User: The target is the damage-inducible protein DinB: MFRSKNDFITQYRQEGETTLACIRELTDESLTQAITELDRTLGELTWHIVQSLGAFAERAGVSVEGANYSSSMPETKAEILEEAEKVVNNTLAAYEASLTDENLNDDVDFFGHNLAKGALLYSNITHLAHHRGQMTVLMRQADLKVPGIYGPSRDSE
The starting design is a 64-residue minibinder: SNYDFEKMTIEELKELFEELMKDPNYPNYLVIKELKKYAKKEVAEDPSDKEVIELYQQVDFAMD

Predicted complex (target, then binder):
């Protein structure tokens, strides 16, 4: 649970930048990479991440322009990256403008469940980290470079 | 599955989802997966329907 606006903003900025770095390494060809035909593809997983950032912001009481659940997954990496950059930058700006240490204690609704806004924003980070972990495994299977996440990777300079 | 989602209201679909989540075994996982597919299709057909979008978000967040 976040109890400090500045702690959340600091971590969200870093998590957003790292996620965009991963998306920049994607190729149009890699978007179809999957463990099996029954599992989400790398493109679908990336799009889920992008859509979820907007959804968490909306549930935290901010509306942002960018990728949302009413839009279909774009066909190209370039389009996915464009939408990802929009949602990361717009949600970060909206959080900087609206969050306070005090309002992190406000109750929010998450699909019929009440929780503190600071707890919802913590779930935003853990949800992103979880799916980004899935993303990096698929990136390896597709022979992509994988940026360092919480430390250097074998593709780090 | 045994469900005809098209004959159910959004509230009924949300209730079904909550019931399935109480026991997330493999048969129920398969129904949730079908429900996600249905909700995604419904959003594509009416991107302005906030209730359908909320259902899709709720189900999509439950899937790993």
């Amino acid at each position: 649970m976040f109890r400090s606006k500045n702690d959340f903003i600091t971590q969200y900025r870093q998590e957003g930048e790292t996620t965009l770095a991963c998306i920049r390494e994607l190729t149009d060809e890699s978007l179809t990479q999957a463990i099996t035909e029954l599992d989400r593809t790398l493109g679908e997983l990336t799009w889920h991440i992008v859509q979820s950032l907007g959804a968490f912001a909306e549930r935290a009481g901010v509306s942002v322009e960018g990728a949302n659940y009413s839009s279909s997954m774009p066909e190209t990496k370039a389009e996915i990256l464009e939408e990802a950059e929009k949602v990361v930058n717009n949600t970060l700006a909206a959080y900087e403008a609206s969050l306070t240490d005090e309002n992190l204690n406000d109750d929010v609704d998450f699909f019929g469940h009440n929780l503190a806004k600071g707890a919802l924003l913590y779930s935003n980070i853990t949800h992103l980290a979880h799916h980004r972990g899935q993303m990096t495994v698929l990136m390896r299977q597709a022979d992509l470079k994988v940026p360092g996440i919480y430390g250097p990777s074998r593709d780090s300079e | 599955s045994n469900y005809d989602f098209e004959k159910m209201t959004i509230e009924e679909l949300k209730e079904l989802f909550e019931e399935l989540m109480k026991d997330p075994n493999y048969p129920n996982y398969l129904v949730i997966k079908e429900l996600k597919k249905y909700a995604k299709k419904e959003v594509a057909e009416d991107p302005s329907d906030k209730e359908v979008i909320e259902l899709y978000q709720q189900v999509d967040f439950a899937m790993d």
Where does it sit?

Model: Mainly, its third helix lies against target F56, Y69, F110 and F111, with target R59 to one side, while its tail approaches target R40, H130 and Q134. All structures and binding effects here are model predictions, so experiments might show something different.

User: Binder P47, in a loop, grazes target S70. Is P47->Y predicted to gain binding?

Model: No, it is predicted to lose a great deal, and no reliable pose emerges. Proline's rigidity may help set up the third helix.

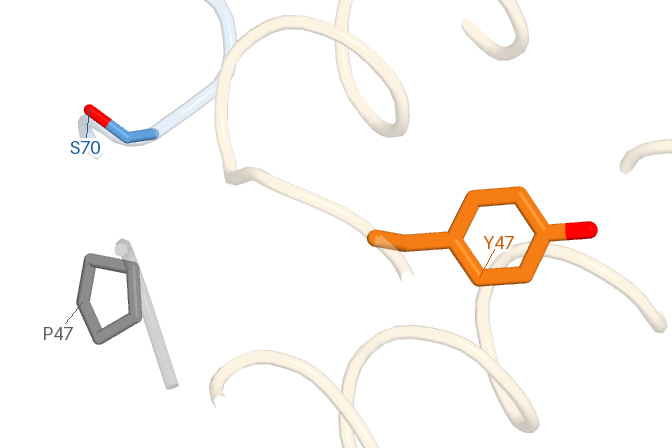
P47->Y overlaid on the earlier pose near target S70, with the old side chain gray, the new one orange and target residues blue. The close-ups each come from a single predicted structure, whose polar contacts are dashed; the text counts only contacts that most of the models share.

User: Binder Y56, in the third helix, rests against target Y69. Which way does Y56->L shift predicted affinity?

Model: Neither way, so the starting design remains the current lead. Leucine also rests on target Y69, suggesting that this contact needs no aromatic ring.

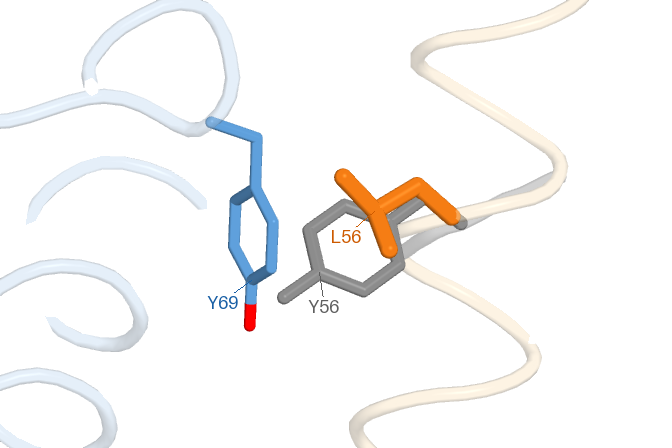
Y56->L beside target Y69.

User: Binder Q58 touches target F111, F61 nestles among target S52, A55, F56, F110, F111 and H127, and D64 hydrogen-bonds to target R40, H130 and Q134. Is Q58->Y/F61->M/D64->Q positive, negative or null for predicted affinity?

Model: Null, most likely. Y58 still touches target F111, M61 trades target H127 for Y69, and Q64 loses the bond to target Q134. Individual effects could be small or could cancel.

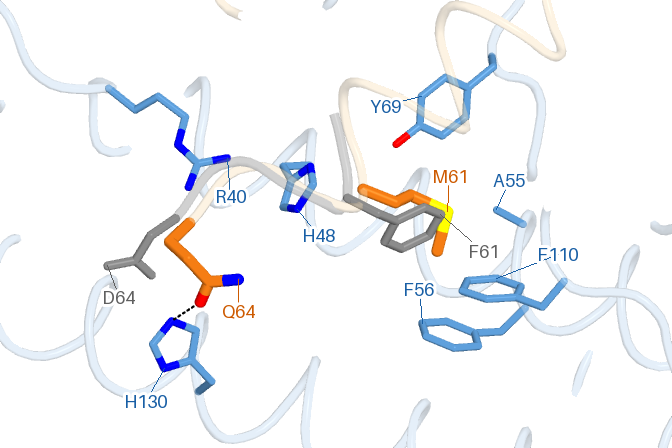
F61->M and D64->Q among target R40, F56, Y69, F110 and H130.

User: Binder D60, in the third helix, hydrogen-bonds to target H48 and Y69. Does P47->H/D60->M/F61->L, which also alters the loop proline and the nestled phenylalanine, outperform the current lead in the predictions?

Model: No, it falls far short, without a dependable pose. Any of the three mutations could be responsible.

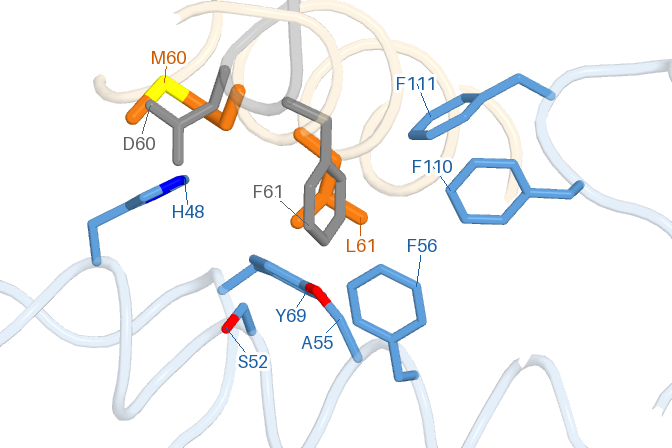
F61->L and D60->M near target H48, F56, Y69, F110 and F111.

User: Binder K36, in the second helix, lies near the like-charged target R40. Is K36->R a predicted help, a hindrance or neither?

Model: A help, and it becomes the current lead. The like charges remain close, but binder D60 gains a salt bridge and a backbone hydrogen bond with target R40. Those also appear with the neutral Y56->L, so they do not fully explain the gain.

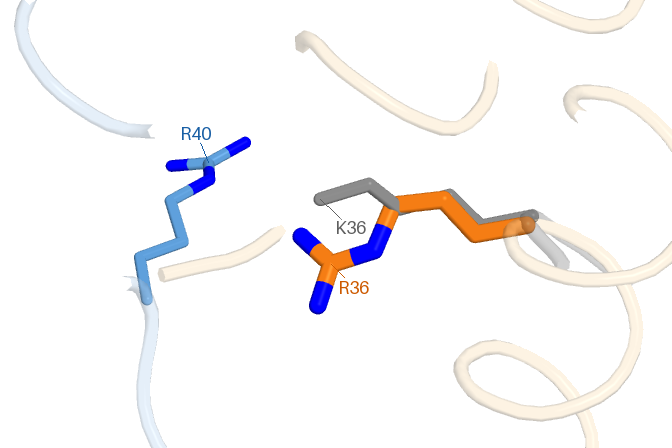
K36->R beside target R40.

User: Binder D60 now engages target R40, H48 and Y69. Should we expect D60->L to gain binding?

Model: No, the predicted loss is large, with no trustworthy pose. Leucine can make neither the salt bridge nor the side-chain hydrogen bonds, which probably matter here.

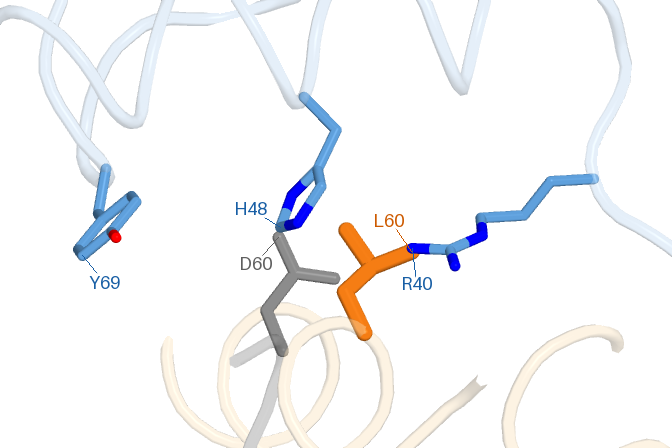
D60->L near target R40, H48 and Y69.

User: Predict the direction of affinity when the same aspartate becomes a neutral amide, D60->Q.

Model: Downward; affinity likely drops. Glutamine still leans on target Y69 but loses the salt bridge and hydrogen bonds. Polarity alone seems insufficient without aspartate's charge and short reach.

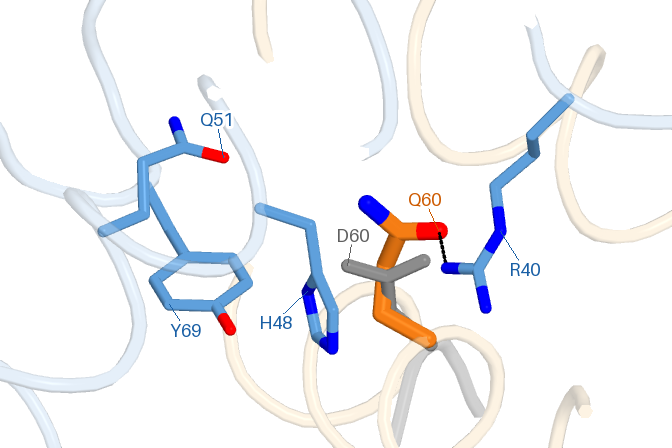
D60->Q near target R40, H48, Q51 and Y69.

User: Binder Q57, in the third helix, hydrogen-bonds to target R59 and contacts target Y69 and F111. How do you rate Q57->N for predicted affinity?

Model: Negative, most likely. Asparagine only brushes target Y69, the pose shifts, and binder E54 loses its salt bridge to target R59. An amide held closer to the backbone may fit poorly between the aromatic rings.

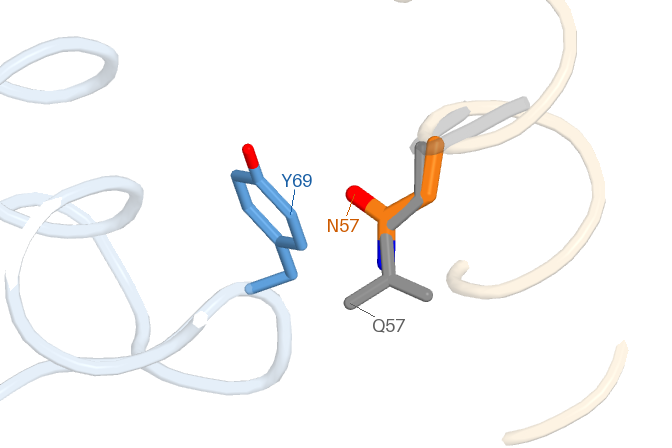
Q57->N near target Y69, with the old binder overlaid on the new pose.

User: Is D60->M by itself, replacing the aspartate that engages target R40, H48 and Y69, predicted to beat the current lead?

Model: No, it underperforms, and its placement is uncertain. Methionine's flexibility apparently cannot make up for the missing carboxylate.

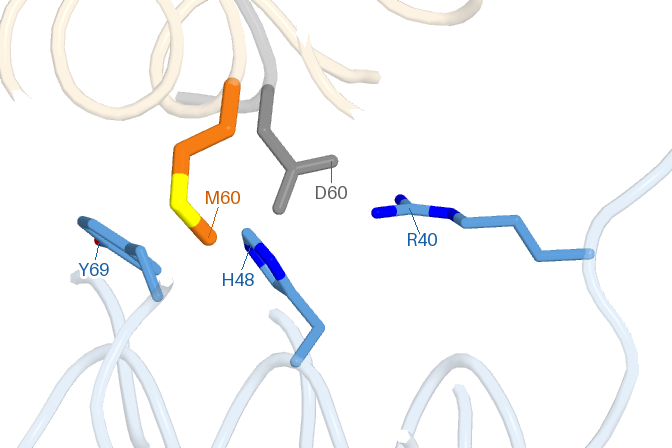
D60->M near target R40, H48 and Y69.

User: Binder E54 forms a salt bridge with target R59, while D60 and F61 occupy the polar and aromatic patches. What is the predicted verdict on E54->S/D60->N/F61->Y?

Model: A severe hindrance, leaving no credible pose. Two acids disappear and a hydroxyl is added at a largely nonpolar contact, but their effects cannot be separated.

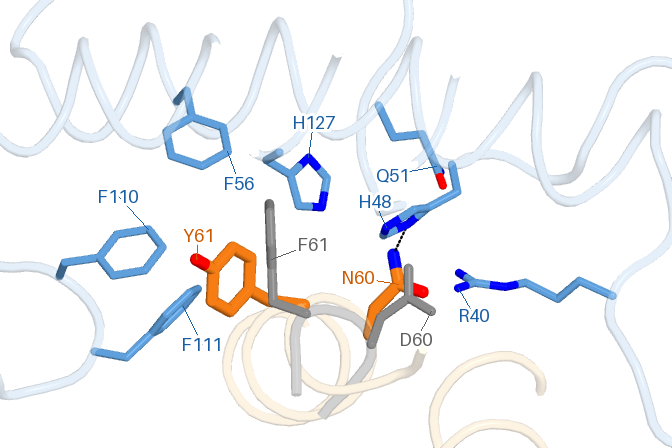
F61->Y and D60->N near target R40, H48, F56, F110 and F111.

User: Binder M63, in the tail, has slight contact with target R40. Does M63->E count as a predicted gain?

Model: No, it is expected to lose binding. Glutamate hydrogen-bonds to target H130 and Q134, but binder E54 loses target R59 and binder F61 loses target A55. The new bonds may come at the cost of the helix's fit.

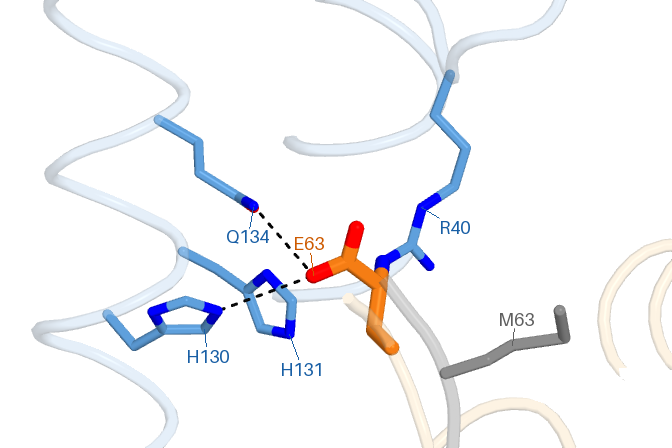
M63->E near target R40, H130, H131 and Q134.

User: Binder Q57 still bonds to target R59 and touches target Y69 and F111. Where does Q57->A move predicted affinity?

Model: Upward, making this variant the current lead. Alanine gives up the hydrogen bond but keeps both aromatic contacts, and binder E54 regains contact with target F111. Unlike asparagine, a small, helix-friendly methyl group may fit without crowding a polar group against the rings.

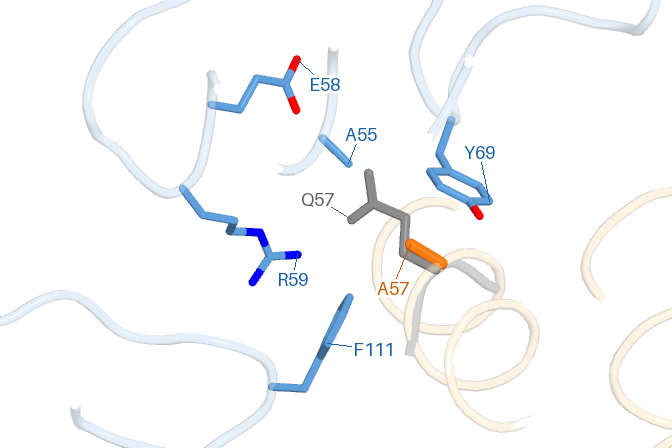
Q57->A near target R59, Y69 and F111.

User: Binder K40 skims target E44, E54 meets target R59 and F111, and F61 fills the aromatic patch. How does K40->E/E54->V/F61->I rate in the predictions?

Model: Strongly negative. Binder E40 has no lasting contact, V54 loses the salt bridge, and I61 retains only target F110 and F111. Binder D60 also loses hydrogen bonds to target R40 and Y69. The damage may well be shared.

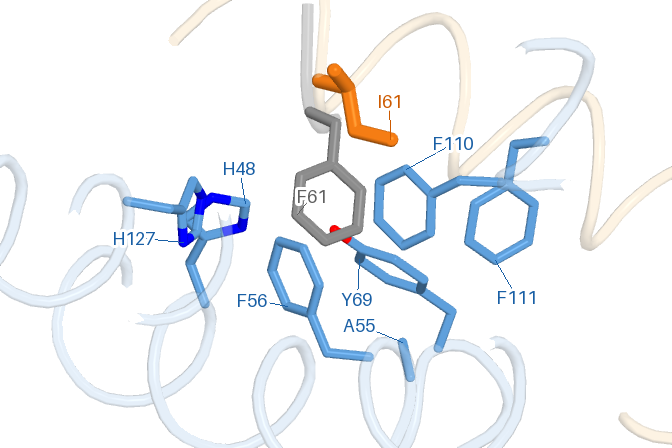
F61->I near target A55, F56, Y69, F110 and F111.

User: Binder A62, late in the third helix, makes no consistent target contact. Is A62->Y expected to outperform the current lead?

Model: No, it is predicted to do worse. Tyrosine just grazes target F110, F111 and H113, while binder F61 loses target S52, A55 and Y69. The added bulk probably unseats its neighbor.

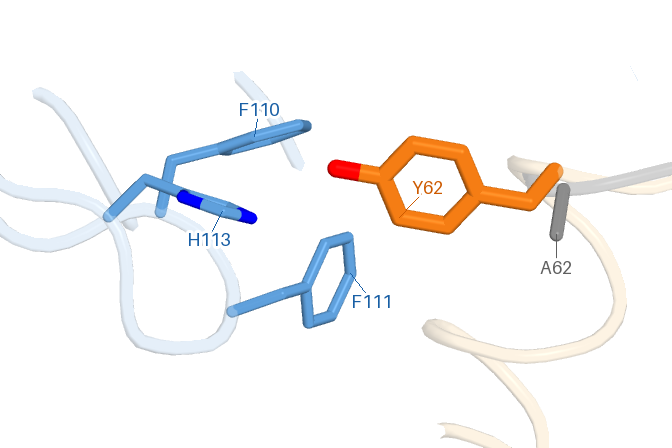
A62->Y near target F110, F111 and H113.

User: Binder I53 rests on target Y69 and S70, Q58 touches target F111, and M63 has a backbone hydrogen bond with target R40. Would I53->V/Q58->Y/M63->I help or hinder predicted binding?

Model: It helps, and all three mutations enter the current lead. Each position keeps its contacts, and binder D64 regains hydrogen bonds to target H130 and Q134. Tyrosine plausibly suits the ring of target F111, but no mutation can be credited alone.

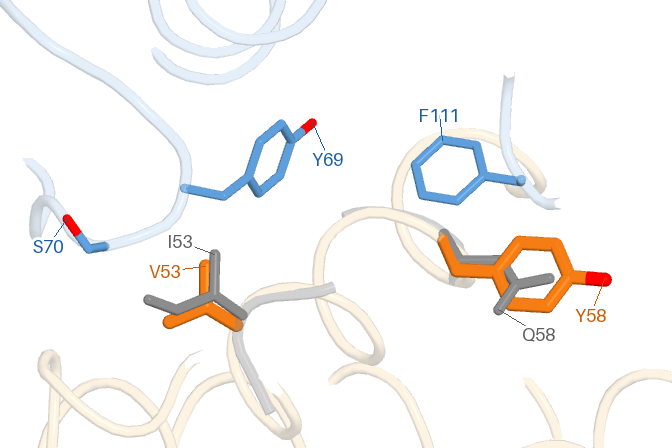
I53->V and Q58->Y near target Y69, S70 and F111.

User: Binder D60 lies against target Y69 while bonding to it and to target R40 and H48. Is D60->F a predicted gain-of-binding variant?

Model: No, predicted binding falls sharply, and no convincing pose is found. A bulky, uncharged ring seems ill suited to this polar spot.

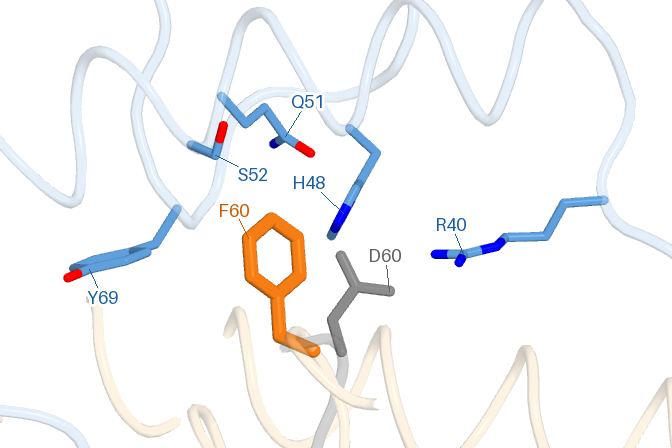
D60->F near target R40, H48, Q51, S52 and Y69.

User: Binder Y29, in the second helix, has no persistent target contact. Which direction do you predict for Y29->H?

Model: Downward; affinity likely drops. Histidine makes no lasting contact either, and the interface offers no clear explanation.

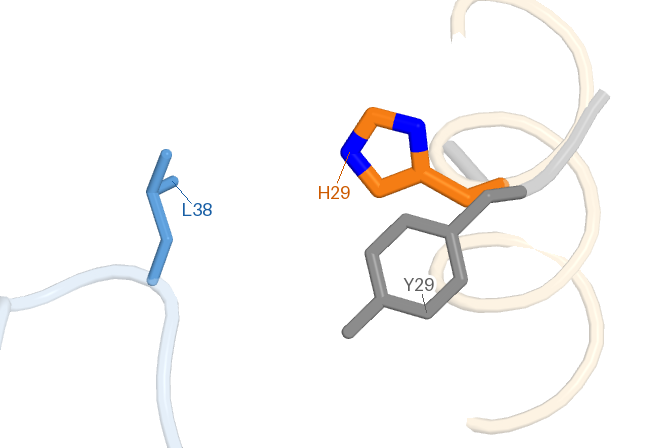
Y29->H near target L38.

User: Binder E42, in the same helix, also lacks a regular target partner. How do you rate E42->K for predicted affinity?

Model: Null, most likely, so the current lead stays. Lysine finds no partner either, which may be why the charge reversal is tolerated.

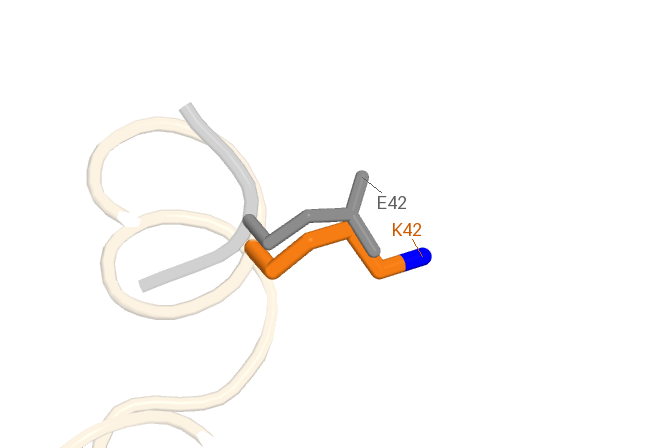
E42->K, with no target residue close enough to draw.

User: Binder K33 hydrogen-bonds to the backbone of target L38, E54 meets target R59 and F111, and F61 sits in the aromatic patch. Is K33->L/E54->D/F61->M predicted to surpass the current lead?

Model: Yes, it outperforms it and takes its place. Binder L33 and L30 now both lie against target L38, D54 keeps the salt bridge, and M61 contacts target F56, Y69, F110 and F111. The new hydrophobic cluster is a plausible contributor, though the mutations are not isolated.

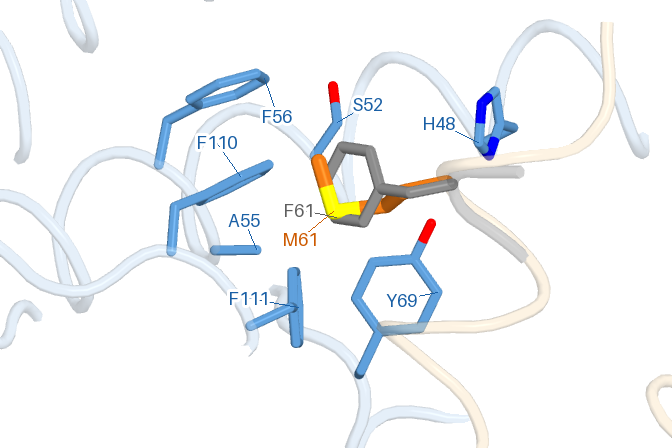
F61->M among target F56, Y69, F110 and F111.

User: Which design is best overall?

Model: This one, with a confidently modelled interface and far better predicted binding than the start, carries K33->L/K36->R/I53->V/E54->D/Q57->A/Q58->Y/F61->M/M63->I: SNYDFEKMTIEELKELFEELMKDPNYPNYLVILELRKYAKKEVAEDPSDKEVVDLYAYVDMAID

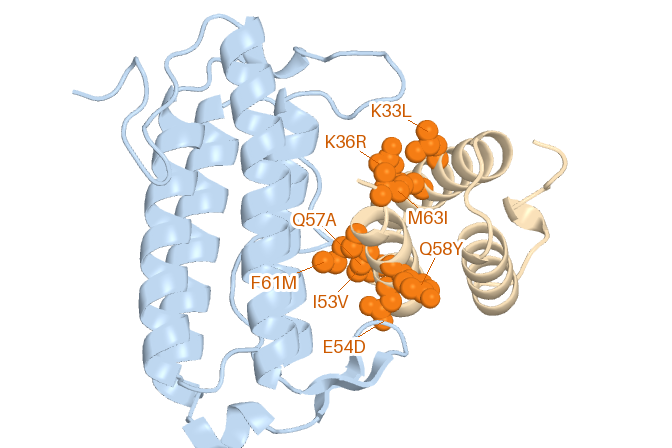
The final complex, with the target pale blue, the binder pale orange and side chains that differ from the start as orange spheres.

User: What does this target want from a binder?

Model: The predictions favor aspartate at binder position 60, facing target R40, H48 and Y69; every replacement does worse. They favor phenylalanine or methionine at 61 against the target's aromatic patch, and alanine at 57 between target Y69 and F111. Arginine beats lysine at 36, for unclear reasons.

With less direct evidence, they favor an acid at binder 54 for target R59, nonpolar surfaces at 53, 56 and 58 for target Y69 and F111, leucines at 30 and 33 for target L38, and aspartate at 64 for target H130 and Q134.

On the binder, they argue against replacing P47, and against histidine at 29, asparagine at 57, a bulky ring at 62 or glutamate at 63. Extra contacts appear to be a poor bargain when they disturb the fit of the third helix.